The target was a bacterial flavoprotein domain-containing protein, or possibly one domain of it. Its site combined helices, a strand and neighbouring loops, with several arginines among many hydrophobic side chains.

Target sequence: MSNMAASPGAHLILGVTGASGMHASRLLVEKSSWPIDLVTSRWGREVAGTEIGGIDAIEAKAARVFAPDDLYAPLSSGSVPSAGMVVLPCSAHTLAQMAAGLGDSLITRAAHCQMKERRPLIVCLREAPLTLIDLENARRIAAAGAVIMPMCPPFFMFAGSDPQSVSMDALLEAFVDRVLALVGQQAARTWEDVR

Starting minibinder, 89 residues: GRYDDDDVIFNRENLELWVEMARQAPPGKAEIYIETLIAFARFLKKGKDEESREIAREALRIARELAKDMKDSDRSERFEKIIDELEDA

Folding the sequences together gives this model.
Amino acid sequence: MSNMAASPGAHLILGVTGASGMHASRLLVEKSSWPIDLVTSRWGREVAGTEIGGIDAIEAKAARVFAPDDLYAPLSSGSVPSAGMVVLPCSAHTLAQMAAGLGDSLITRAAHCQMKERRPLIVCLREAPLTLIDLENARRIAAAGAVIMPMCPPFFMFAGSDPQSVSMDALLEAFVDRVLALVGQQAARTWEDVR
Amino acid sequence: GRYDDDDVIFNRENLELWVEMARQAPPGKAEIYIETLIAFARFLKKGKDEESREIAREALRIARELAKDMKDSDRSERFEKIIDELEDA
């Protein structure tokens, strides 16, 4: 395998946007074996305040933290290496911006770079109810190479387990482990380990 | 909770869009969409109306077709087993 195709020292970009699901974002930063470059949208910061007492818990574990309007950050350039990007949670608003090709925020600019460079881009969509507009937007970025992973109960966990026997914490960990696996990181836990 | 089944809305139009995403997925990435179809089918089987059960059956049928088209025969077989178990329930 070529070092040009994968760099063990590259940072994973985490975009945190304004939707529920901040416990998953915190778990991802805690469980990632790759250094995290964190960008939190303004509304993501507000939701983190409500759900987990503030974004500080996530920022403290990130390797680097960038402002959401810092369009001169290294993340805004495809020539700067990354291990890929996770948007967790991804709001319907951010999804629409990505699908329209808008790059007026660092999160959407960085996501665009991953698609251009054919790097992993995992979009953890948190919106309920989902409209057809939301799903058309998801389809467009999936066609550009992104993976859409809805923030419903981790779907692979129902493949071999009785859902009534699985704690909510275990479901959340399995979801995060799956996201980390999708970007090419070895997961500490798999759906087969949830019993 | 924030992940309970009341937050999931799945209808025939949503099914069609998920199928499109699965069919256009890059190699090695189709399985997440197959897993999504299976999970939505599992939620829809909890529904008491015939429309939900029909959509669940359709989602599983399509998930099986997509799994059979996978190049990784081991993963394809595992998905087919899971689908068989759900259809028997």

All structures and outcomes were computed, with each verdict resting on a predicted interface rather than an experiment. Each mutant was built on the running best, initially the starting design. Residues belong to the binder unless marked as the target's.

## Mutant 1

Leu17Lys and Ile32Phe replaced residues touching target Leu135 and Met149, respectively; Arg42His replaced one without a steady partner. Predicted engagement of the target waned. No reliable pose emerged, leaving the cause open.

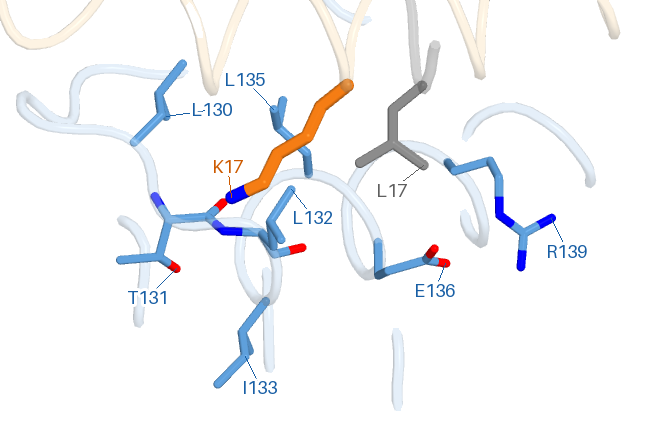
Leu17Lys overlaid on the earlier pose near target Leu135, with the old side chain gray, the new orange and target residues blue. Here and below, any dashes link polar atoms that lie close in one sampled model; only those that persist from model to model count as bonds in the text.

## Mutant 2

Glu13Met, Tyr33Ile and Thr36Lys came together. Glu13 had touched target Leu132, Tyr33 had hydrogen-bonded to target Ile148's backbone, and Thr36 had grazed target Pro150. The modelled variant seemed to bind less strongly than the running best. Its placement was uncertain, though isoleucine could not have kept that hydrogen bond.

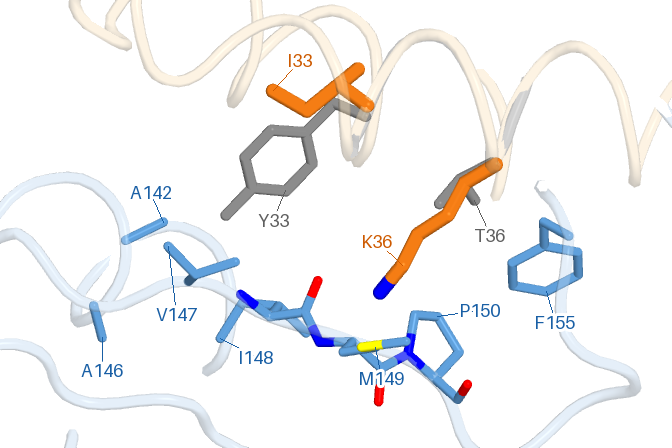
Thr36Lys and Tyr33Ile overlaid on the earlier pose near target Ile148 and Pro150.

## Mutant 3

Val8Met altered a contact with target Cys152, while Glu20Trp and Glu35Asp replaced the salt-bridge partners of target Arg139 and Arg178. Together they lowered predicted affinity. No dependable pose resulted; losing Glu20's charge may have contributed.

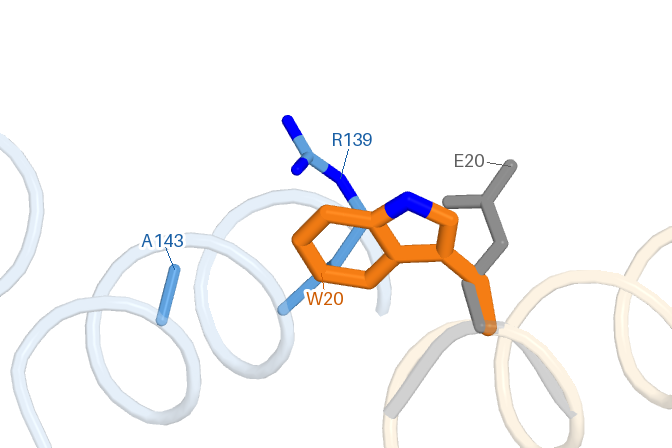
Glu20Trp overlaid on the earlier pose near target Arg139 and Ala143.

## Mutant 4

Asp7Met, Met21Tyr and Lys29Val changed, respectively, a salt bridge to target Arg126, packing around target Ala138 and Ala142, and a contact with target Val147. Computed binding worsened. Without a trustworthy pose, no mutation could be singled out, and the starting design stayed.

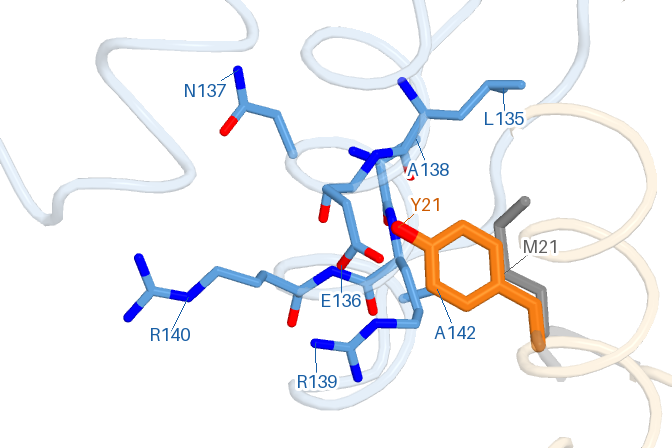
Met21Tyr overlaid on the earlier pose near target Ala138, Arg139 and Ala142.

## Mutant 5

Arg2Ile, Arg42Tyr and Ile82Val replaced residues lacking steady contacts. Versus the running best, this was the stronger predicted binder, and all three were kept. In a shifted pose, Ile2 met target Gly21, Tyr42 lay against target Phe155, and Val82 grazed target Phe156 and Ala159. Trading arginines for more hydrophobic groups plausibly suited these surfaces.

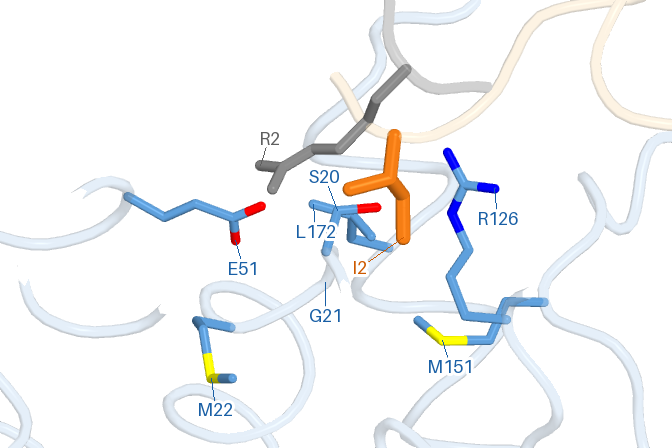
Arg2Ile near target Gly21 and Met151.

## Mutant 6

Tyr3Phe changed a ring nestled among target Met151, Cys152, Pro153, Met168 and Leu172. Asp7Asn and Arg75Leu replaced the salt-bridge partners of target Arg126 and Glu192. Modelled engagement intensified, and the set was carried forward.

Phe3 also reached target Leu171 and Phe175, Asn7 hydrogen-bonded to target Arg126, and Leu75 had no steady partner. Removing a hydroxyl from a greasy pocket may have helped, as may ending Arg75's repulsion with target Arg178.

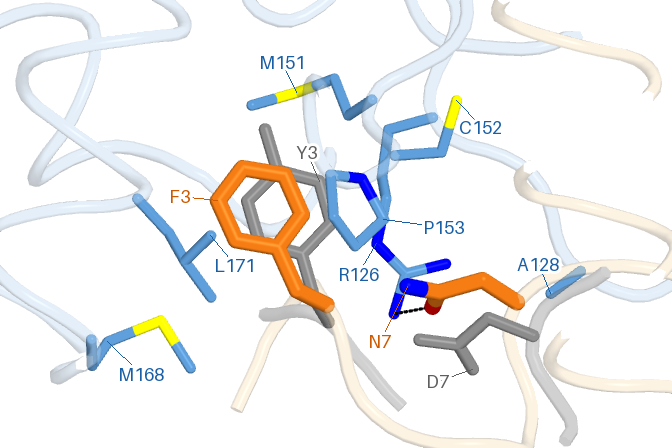
Tyr3Phe and Asp7Asn near target Arg126, Met151 and Leu171.

## Mutant 7

Val8Leu changed a residue grazing target Ala128, and Trp18Tyr a ring against target Leu135 and Pro150. The variant appeared to bind more strongly in the prediction and became the running best. Leu8 made only light contact, whereas Tyr18 hydrogen-bonded to target Ile148's backbone, a possible source of the gain.

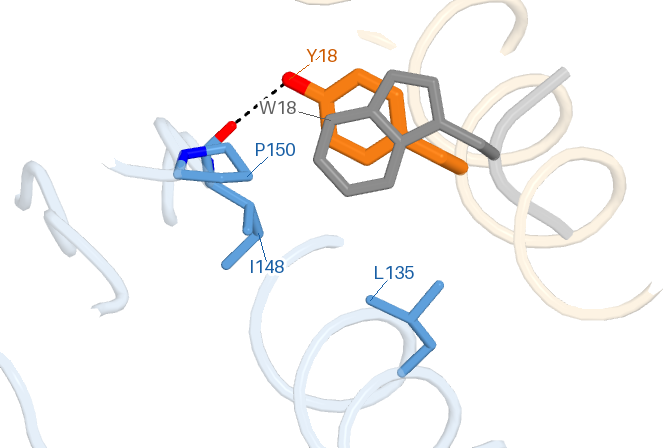
Trp18Tyr near target Leu135, Ile148 and Pro150.

## Mutant 8

Gln24Leu and Asp74Glu changed residues without steady partners; Glu31Asp shortened one paired with target Arg178. The combination reduced expected affinity. Leu24 reached target Ala143 and the salt bridge survived, but Asn7 and Asn14 lost hydrogen bonds to the target backbone, perhaps outweighing the added packing.

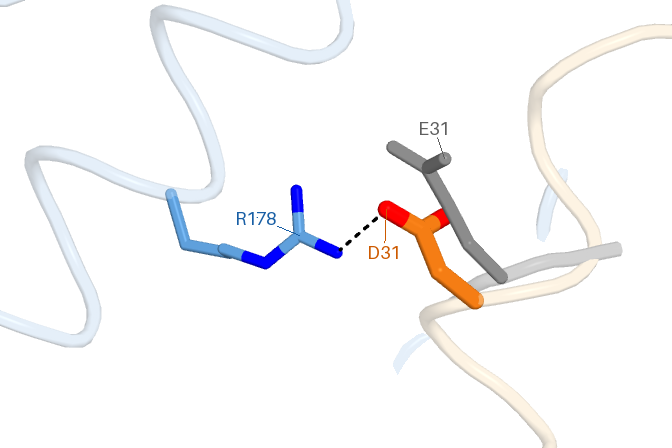
Glu31Asp beside target Arg178.

## Mutant 9

Glu35Asp shortened a residue touching target Phe156, Arg178 and Trp191, while Asp74Glu again changed one without a partner. Predicted binding held, and neither was adopted. Asp35 kept the salt bridge and exchanged a hydrogen bond to target Trp191 for bonds to the backbone of target Phe155 and Phe156, apparently an even trade.

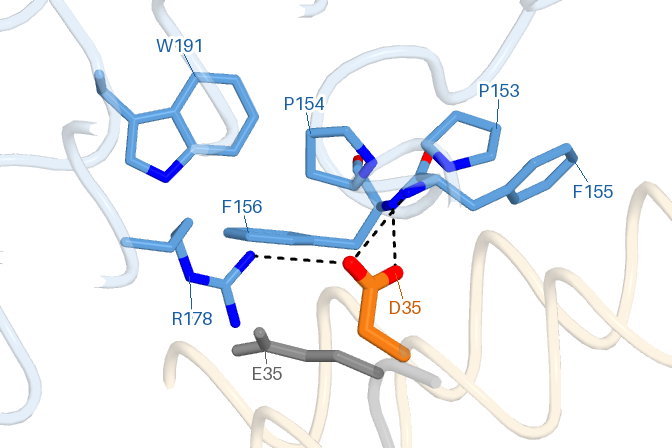
Glu35Asp near target Phe155, Phe156, Arg178 and Trp191.

## Mutant 10

Gly1Ser, Asp6Gly and Lys81Ile came next. Gly1 had no steady contact, Asp6 had brushed target Ala128, and Lys81 had hydrogen-bonded to target Arg195's backbone. The variant was predicted to bind better than the running best and replaced it.

Gly6 and Ile81 made little or no contact, but the backbones of Ser1 and Ile2 now hydrogen-bonded to target Arg126, suggesting a better-anchored amino terminus.

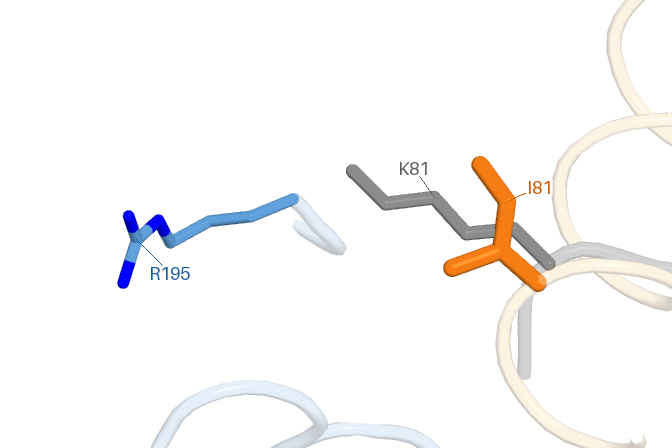
Lys81Ile beside target Arg195.

## Mutant 11

Leu17Tyr alone enlarged a first-helix residue lying against target Leu132, Leu135 and Glu136. Predicted engagement waned sharply. The binder could not be placed reliably; perhaps the larger, more polar side chain fitted poorly against the target helix.

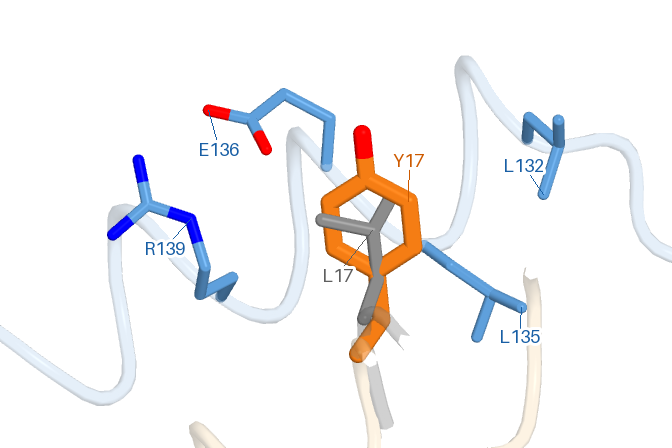
Leu17Tyr near target Leu132, Leu135 and Glu136.

## Mutant 12

Tyr18Phe removed only the hydroxyl bonded to target Ile148's backbone. The modelled variant seemed to bind far less strongly. Phe18 still rested on target Pro150 and reached target Leu135, pointing to the missing hydrogen bond as the cause. The original tryptophan had lacked it too.

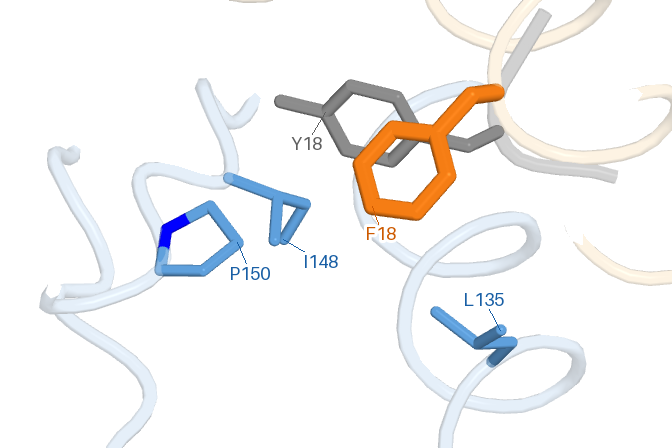
Tyr18Phe near target Leu135, Ile148 and Pro150.

## Mutant 13

Phe3Trp enlarged the pocket-filling ring, Tyr18Trp replaced the partner of target Ile148, and Arg78Met replaced a donor to the backbone of target Trp191, Glu192 and Val194. Together they greatly lowered computed affinity.

Trp3 kept most pocket contacts, while Trp18 and Met78 packed without the former hydrogen bonds. Those losses could explain the drop, so tryptophan's own effect at position 3 remained unknown.

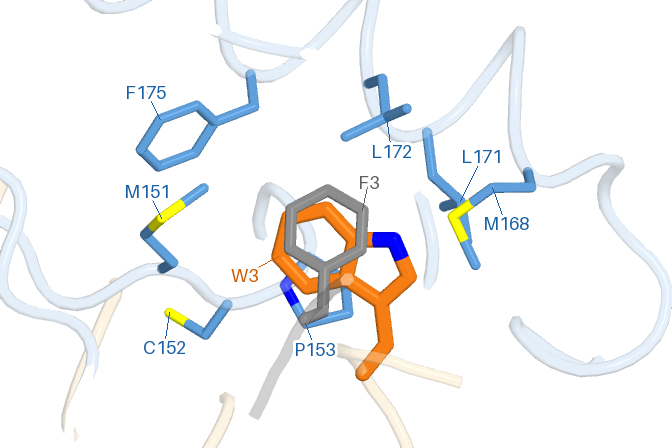
Phe3Trp among target Met151, Met168, Leu172 and Phe175.

## Mutant 14

Phe3Met put a flexible chain in place of the same pocket-filling ring. Predicted binding worsened greatly. Met3 no longer reached target Met151, Pro154, Leu171 or Leu172, and Ile2, Tyr18 and Glu20 lost polar contacts. A rigid ring probably filled the pocket better and steadied the wider interface.

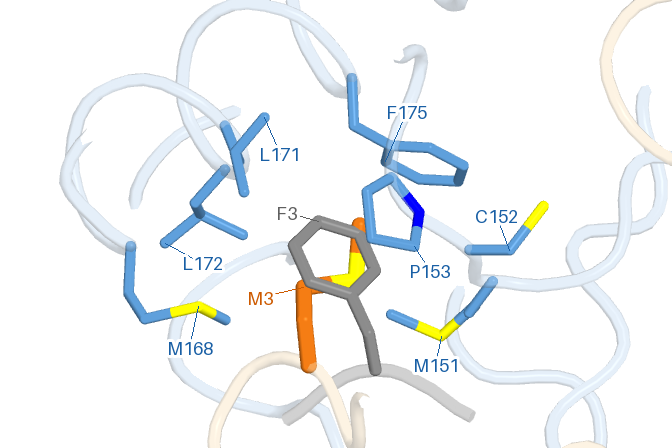
Phe3Met among target Pro153, Met168 and Phe175.

## Mutant 15

Ile32Ala trimmed a second-helix residue touching target Met149 and Leu182. Against the running best, this was the stronger binder by prediction, and it was kept. Ala32 retained target Leu182, while Glu31 and Glu35 gained packing against target Leu182 and Arg178, respectively. Less bulk may have let the helix settle, consistent with the setback that included Phe32.

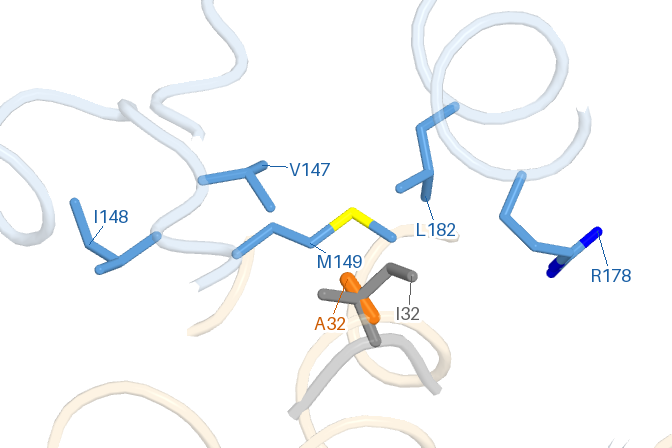
Ile32Ala near target Met149, Arg178 and Leu182.

## Mutant 16

Asn11Ser changed a residue without a steady partner, Leu17Tyr one against target Leu135 and Arg139, and Glu35Asp one against target Phe156 and Arg178. Computed engagement fell steeply. Tyr17 still packed, but the pose moved, Asp35 lacked the salt bridge, and bonds to target Arg126 disappeared. Its earlier result made Tyr17 the leading suspect.

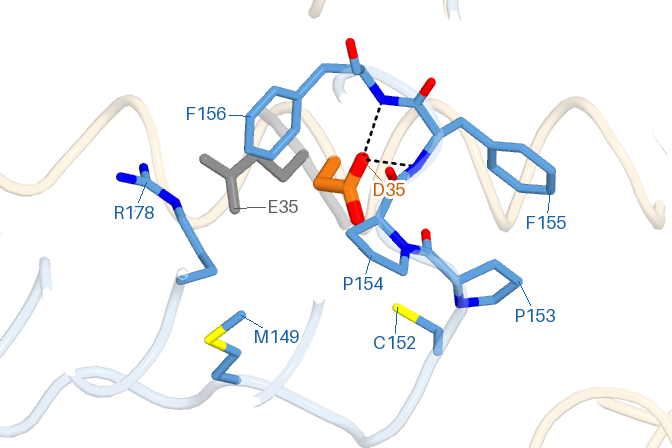
Glu35Asp near target Cys152, Phe156 and Arg178.

## Mutant 17

Leu8Gln and Glu13Ser replaced residues resting on target Pro129 and Leu132; Lys46Glu reversed a charge grazing target Gln164. In the prediction, the variant appeared to bind much more weakly. Gln8 kept only a glancing contact, Ser13 and Glu46 had no steady ones, and the pose shifted. Lost packing may have loosened the amino terminus, which shed bonds to target Arg126 and Met151.

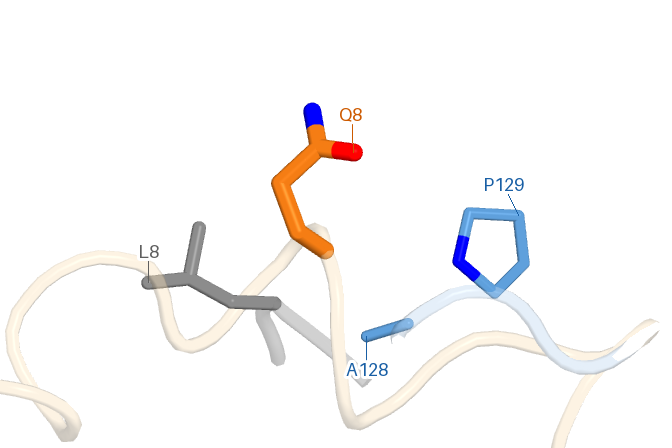
Leu8Gln near target Ala128 and Pro129, with the old binder overlaid on the new pose.

## Mutant 18

Ile9Leu and Ile38Leu reshaped residues touching target Leu130 and Phe156, while Met21Gly removed a side chain seated among target Ala138, Arg139, Ala142 and Ile148. Together they cut predicted affinity severely. No credible pose emerged; glycine may have left a cavity and destabilized the helix, though it was not tested alone.

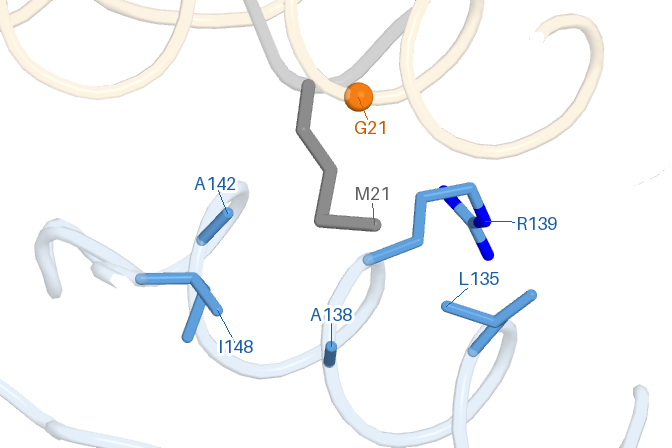
Met21Gly near target Ala138, Ala142 and Ile148.

## What this target wanted

Mutant 15 was the overall best, with far better predicted binding than the start. It carried Gly1Ser, Arg2Ile, Tyr3Phe, Asp6Gly, Asp7Asn, Val8Leu, Trp18Tyr, Ile32Ala, Arg42Tyr, Arg75Leu, Lys81Ile and Ile82Val.

Final sequence: SIFDDGNLIFNRENLELYVEMARQAPPGKAEAYIETLIAFAYFLKKGKDEESREIAREALRIARELAKDMKDSDLSERFEIVIDELEDA

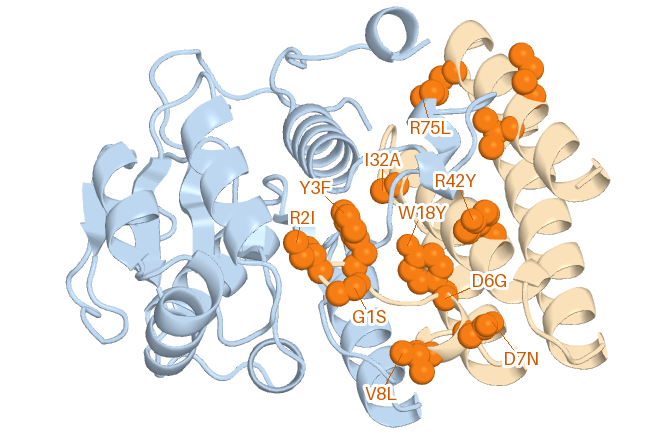
The final complex, with the target pale blue, the binder pale orange and side chains differing from the start as orange spheres.

Single mutations gave the clearest lessons. The predictions favored phenylalanine at position 3 to fill the hydrophobic pocket, tyrosine at 18 to hydrogen-bond to the target strand, leucine at 17 against the target helix, and a small side chain at 32.

Evidence from grouped mutations was less certain. It favored an amino terminus bonded to target Arg126, hydrophobic packing at positions 2, 8 and 21, tyrosines at 33 and 42, and acidic residues at 20 and 35 facing target Arg139 and Arg178. The predictions disfavored losing the ring at 3, removing the hydroxyl at 18 or placing tyrosine at 17, and, more tentatively, disturbing the hydrophobic contacts at 8 and 21.